Changing a minibinder against a Chloroflexota DinB-like protein

The binder covers a patch of helix and loop on a DinB-like domain-containing protein from Chloroflexota, where acidic side chains sit among small and medium hydrophobic ones. All structures and binding outcomes here are computed, and none has been measured.

Target: MGVGTISNAVYDRIGGVLERALTGLTLEQLTTQPAGPESNPIGWVAWHLARTQDHNYSILLNKPSLWVEKKWHEQFNLPENTGTGNGDSLEIVRAFDPINSDMLLSYFKAARERSREFLDNLTEEDLDSPSPESMRERDQILKVTIARVTGDLMQHIGQIAYIRGLVDEHGWYGA

Starting binder, 70 residues: MTEEEEANVERIRISMKRLAKVVEKAPEEEKPELLRLFRERKAIVTKYLPPEVKEEVEKELDEIEKKLES

The two are predicted to dock like this:
């Protein structure tokens, strides 16, 4: 049993919640701001979640992002040099086109294979190793990097779950 | 055109009109960047349009762009 087993279970749970939250949503529901005019739409948060997973785990694997390598940017009608959404103005967030739920879920599933690859091969000795140089301004040690990325994704799936209840109805999760 | 192609063309129209509304409502200092985004997305989405509708859709989007520039 590898040290990545618990983390993989967390990412699998994130995927399950994402699928339940997004399946069947219309473009209007994906783009509306039900928590207020300055809040993020569920479609943007879902894209940001997938894009962030792709970005971080591609760096950890020392591979080009799926965004570029598999041309996911074309699927979202965006250029290769699109960022992860961090720091985007509210207007850029409102301008985002999520395409549809299936596109968002497909990109998450592709990004999930990056995290699975990394975590399946993670050893206990790796945990105290230095993070990749590009990430060290934020985190010096690999285990801290993994915790930050996992925590960020957990925060976003929590946001998605909350927004989903505002969009349609309480109980979509199977209370 | 196939039903799938027709649905995609309609989705593109809806998406571009939504972006145009975002540009129109934005603060003046942000409109130049958002208009650049509109032009960029227009170029991307029109590249592979079915021949039957390509000219019509391009004309529609060009007219929207022109209004955003005024």
């Amino acid at each position: 049993m590898g040290v990545g087993t618990i983390s993989n279970a967390v990412y699998d749970r994130i995927g399950g919640v994402l699928e339940r939250a997004l399946t069947g949503l219309t473009l209007e529901q994906l783009t509306t701001q039900p928590a207020g005019p300055e809040s993020n739409p569920i479609g943007w948060v879902a894209w940001h979640l997938a894009r962030t997973q792709d970005h971080n785990y591609s760096i950890l694997l020392n591979k080009p992002s799926l965004w570029v390598e598999k041309k996911w940017h074309e699927q979202f009608n965006l250029p290769e040099n699109t960022g992860t959404g961090n720091g985007d103005s509210l207007e850029i967030v409102r301008a985002f086109d999520p395409i549809n739920s299936d596109m968002l879920l497909s990109y998450f599933k592709a990004a999930r294979e990056r995290s699975r690859e990394f975590l399946d091969n993670l050893t206990e000795e790796d945990l105290d190793s230095p993070s990749p140089e590009s990430m060290r301004e934020r985190d010096q040690i690999l285990k801290v990097t993994i915790a930050r990325v996992t925590g960020d994704l957990m925060q976003h799936i929590g946001q998605i779950a909350y927004i989903r209840g505002l969009v349609d109805e309480h109980g979509w999760y199977g209370a | 055109m196939t039903e799938e192609e027709e649905a995609n063309v309609e989705r593109i129209r809806i998406s571009m009109k939504r972006l145009a509304k975002v540009v129109e409502k934005a603060p003046e200092e942000e409109k130049p960047e958002l208009l650049r985004l509109f032009r960029e997305r227009k170029a991307i989405v029109t590249k592979y349009l079915p021949p039957e509708v390509k000219e019509e859709v391009e004309k529609e989007l060009d007219e929207i762009e022109k209004k955003l520039e005024s």

Each step is compared with the working design, the best so far. Changed residues always belong to the binder.

1. Ala26 to Leu, Glu30 to Gln and Glu40 to Lys make predicted affinity fall sharply. Ala26 and Glu30 lie by the target's Glu91, and Glu40 against its Pro79. Gln30 removes a like-charge pairing, but the variant has no reliable pose to show what outweighs that.

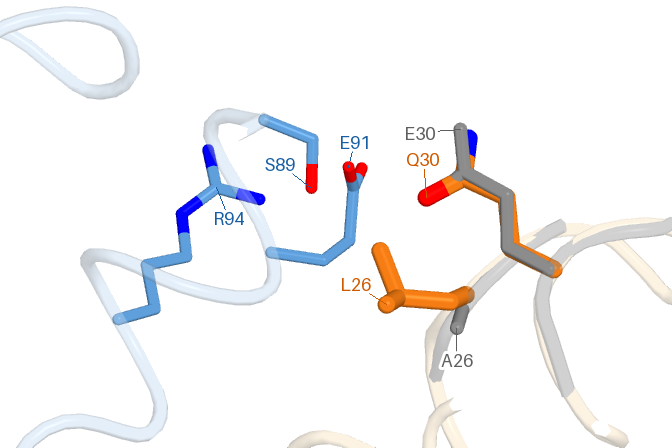
Glu30 to Gln and Ala26 to Leu on the earlier pose near target Ser89, Glu91 and Arg94, with old side chains gray, new ones orange and the target blue. Only one of the repeated predictions is pictured each time, with dashes for its possible hydrogen bonds; only those that persist from model to model count as bonds in the text.

2. With Val22 to Phe and Leu34 to Tyr, predicted affinity falls steeply. Val22, in helix 1, rests on the target's Arg94 and Ala95, and Leu34, in helix 2, on its Glu91. No dependable pose emerges, perhaps because the rings need too much room.

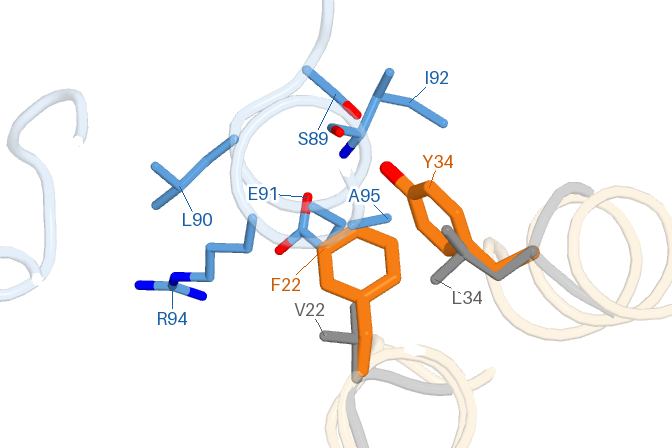
Val22 to Phe and Leu34 to Tyr on the earlier pose near target Glu91, Arg94 and Ala95.

3. Arg11 to Phe, Arg18 to Glu and Leu34 to Thr bring a large fall in predicted affinity. Phe cannot replace Arg11's salt bridge to the target's Asp97, and Glu suits its Phe96 backbone poorly as a hydrogen-bond donor. Both may matter, though the new placement is uncertain.

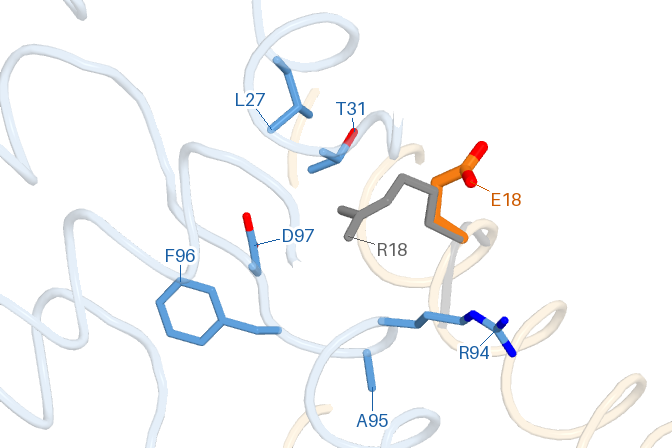
Arg18 to Glu on the earlier pose near target Thr31, Phe96 and Asp97.

4. After Val22 to Tyr, Pro27 to Gly and Glu40 to Arg, predicted affinity falls a long way, without a trustworthy pose. Tyr may crowd Val22's spot, while Gly could loosen the loop where Pro27 meets the target's Glu91.

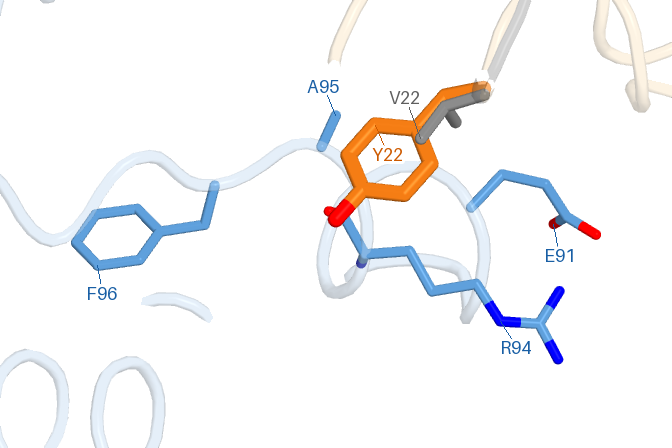
Val22 to Tyr on the earlier pose near target Arg94 and Ala95.

5. Val22 to Ile, Leu34 to Met and Arg41 to Gln: predicted affinity falls heavily. Arg41 hydrogen-bonds to the target's Ala95 backbone, which the shorter Gln may not reach. With no convincing pose, that remains a guess.

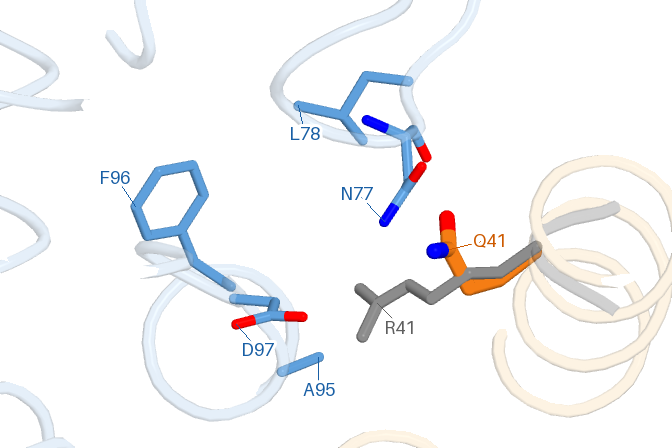
Arg41 to Gln on the earlier pose near target Asn77 and Ala95.

6. With Glu30 to Lys and Leu34 to Val, predicted affinity rises greatly, and this becomes the working design. Both positions still touch the target's Glu91, but the like-charge pairing is gone, and the binder's Glu33 and Leu37 now reach the target's Ile92. Less repulsion and a smaller side chain may let helix 2 settle closer, though neither change is tested alone.

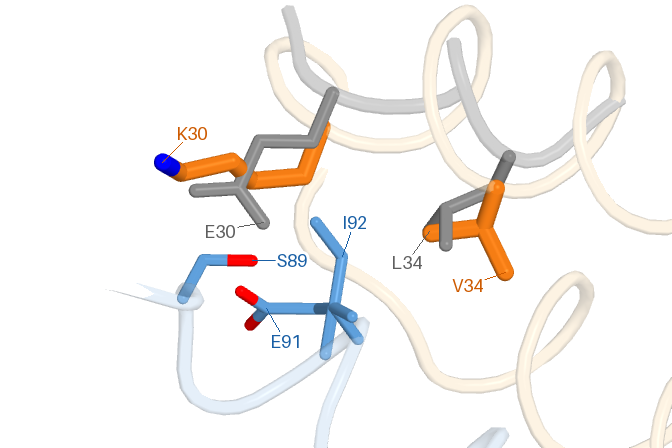
Glu30 to Lys and Leu34 to Val beside target Ser89, Glu91 and Ile92.

7. Ala26 to Ser, Tyr48 to Lys and Lys59 to Arg make predicted affinity rise, and all are kept. Tyr48, in helix 2, only grazes the target's Glu74, whereas the flexible Lys hydrogen-bonds to that residue's backbone and to Asn77. This is the likeliest cause, since Ser26 still only brushes Glu91 and Arg59, in helix 3, makes no lasting contact.

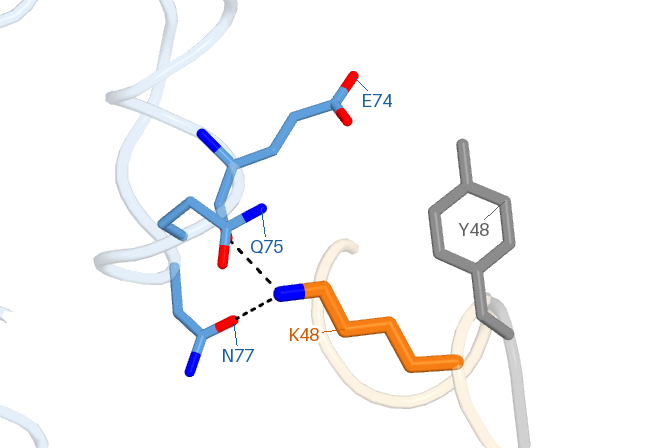
Tyr48 to Lys beside target Glu74 and Asn77.

8. Arg11 to Tyr and Leu37 to Asp produce a steep fall in predicted affinity, with no credible pose. Arg11 now only skims the target's Ile99, but Leu37 packs against its Ile92, a hydrophobic neighbor that probably suits a carboxylate badly.

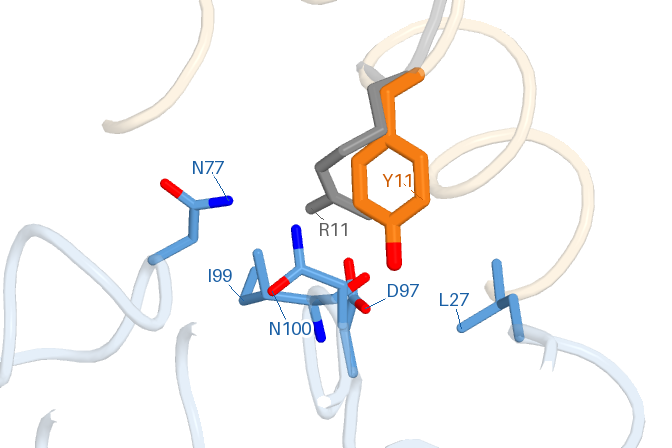
Arg11 to Tyr on the earlier pose near target Asp97 and Ile99.

9. Following Arg11 to Val, Pro27 to Asn and Glu40 to Asp, predicted affinity falls markedly. Val11 loses the light touch on the target's Ile99, Asn27 still grazes Glu91, and Asp40 keeps Pro79. The binder even gains contacts with the target's Ser89 and Asn77, so contacts do not explain the drop.

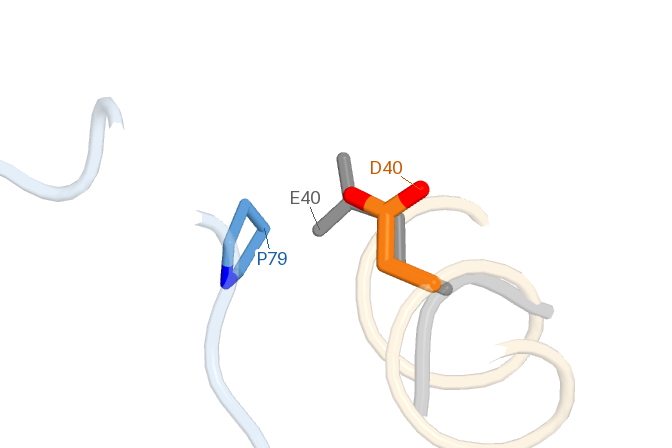
Glu40 to Asp beside target Pro79.

10. Arg18 to Ala, Leu37 to Ala and Phe38 to Tyr give a rise in predicted affinity and are carried forward. Ala18 gives up the target's Thr31, Ala37 hardly reaches Ile92, and position 38 stays off the target. However, the binder's Arg11 now packs on the target's Leu27 and hydrogen-bonds to its Ile99 backbone, while Glu33 bonds to its Ser89. Trimming side chains may give these neighbors room.

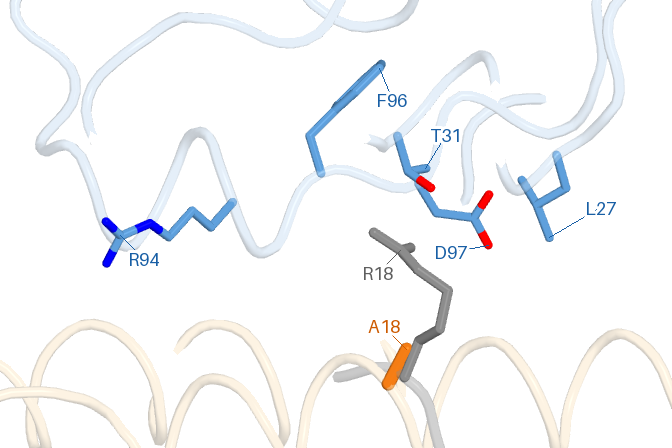
Arg18 to Ala near target Leu27, Thr31 and Asp97.

11. With Arg11 to Asn, Glu33 to Asp and Ala37 to Val, predicted affinity falls. Asn11 loses the salt bridge to the target's Asp97, along with Leu27 and Ile99. Asp33 drops the Ser89 bond, and Val37 only brushes Ile92 and Ala95. Shorter reach at 11 and 33 is a plausible reason.

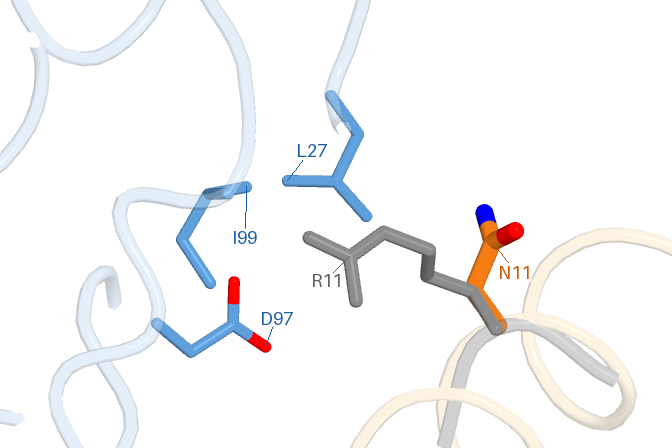
Arg11 to Asn near target Leu27, Asp97 and Ile99.

12. Val22 to Asp, Glu33 to Arg and Glu40 to Ile cause predicted affinity to fall sharply, leaving no reliable pose. Asp would put a charge where Val22 packs on the target's Ala95, and Arg may not reproduce Glu33's bond to its Ser89.

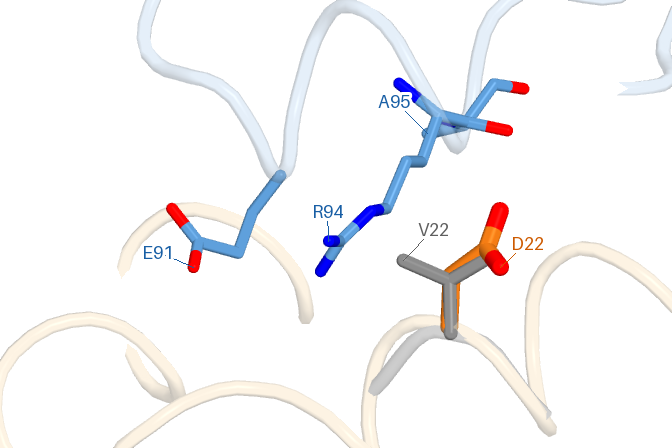
Val22 to Asp on the earlier pose near target Arg94 and Ala95.

13. Val22 to Leu, Glu33 to Asp and Lys48 to Arg: predicted affinity falls. Leu22 and Arg48 preserve their predecessors' contacts. Asp33 again loses the target's Ser89 and most of its hold on Ile92, making it the main suspect.

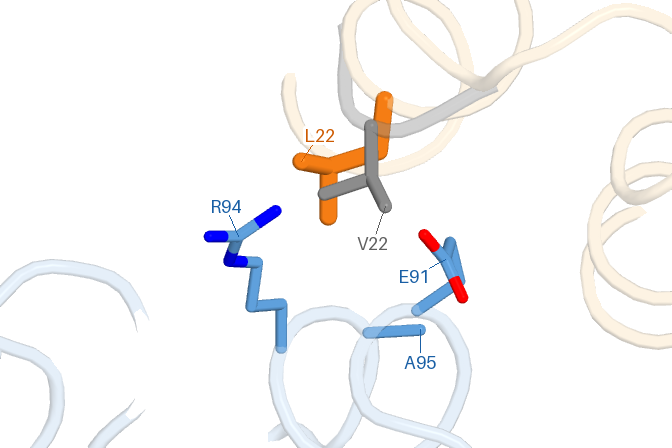
Val22 to Leu beside target Arg94 and Ala95.

14. Val34 to Lys and Arg41 to Leu lead to a large fall in predicted affinity and an unresolved pose. Leu cannot donate Arg41's hydrogen bond to the target's Ala95, and Lys may be too long for Val34's place, despite the opposite charge on the target's Glu91.

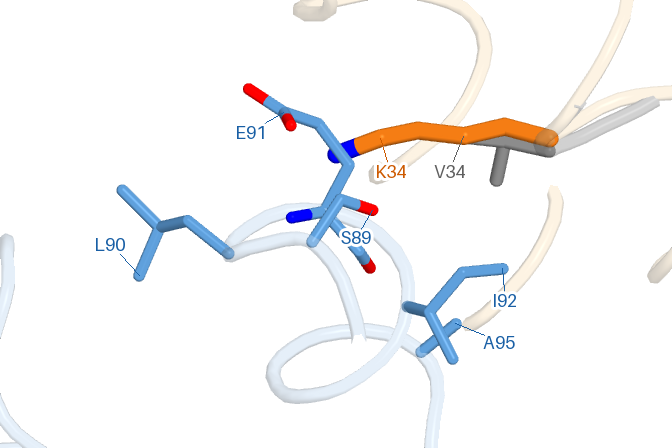
Val34 to Lys on the earlier pose near target Glu91 and Ile92.

15. With Ser15 to Ala, Leu19 to Gln and Ala37 to Asn, predicted affinity falls steeply. Ala15 loses the hydrogen bond to the target's Asp97, and Gln19 leaves its Ala95. The binder shifts, with Asn37 meeting the target's Pro79 and Asn81 while Val22 loses its packing. The new contacts apparently cannot compensate.

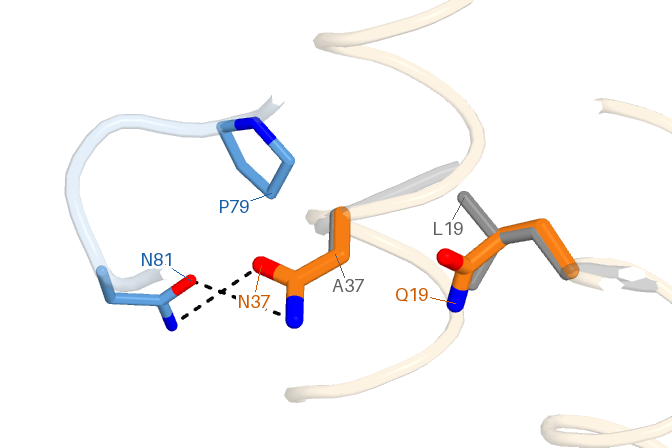
Ala37 to Asn and Leu19 to Gln near target Pro79 and Asn81, with the old binder laid onto the new pose.

The best design comes from step 10 and includes the changes of steps 6 and 7. Its interface is confidently modelled, and its predicted affinity is far above the start's.

Final binder: MTEEEEANVERIRISMKALAKVVEKSPEEKKPEVLRAYRERKAIVTKKLPPEVKEEVERELDEIEKKLES

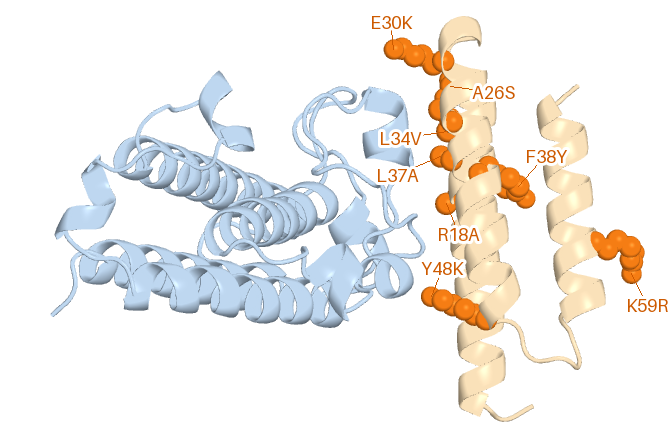
The final complex, with the target pale blue, the binder pale orange and changed side chains as orange spheres.

Because changes came in groups, preferences at single positions are inferences. On binder helix 1, the predictions favor Arg11 and Ser15 as polar partners for the target's Asp97, with hydrophobic Leu19 and Val22 over its Ala95. On helix 2, they favor Lys30 and compact Val34 by the target's Glu91, Glu33 long enough to reach its Ser89, and hydrogen-bond donors at 41 and 48 for its Ala95, Glu74 and Asn77. The binder's Glu40, Ile44 and Val45 cover the target's loop from Asn77 to Pro79, and Ala serves at 18 and 37.

The predictions argue against a negative charge at 30, rings at 22 or 34, Asp at 22, 33 or 37, and replacing Arg11 or Arg41.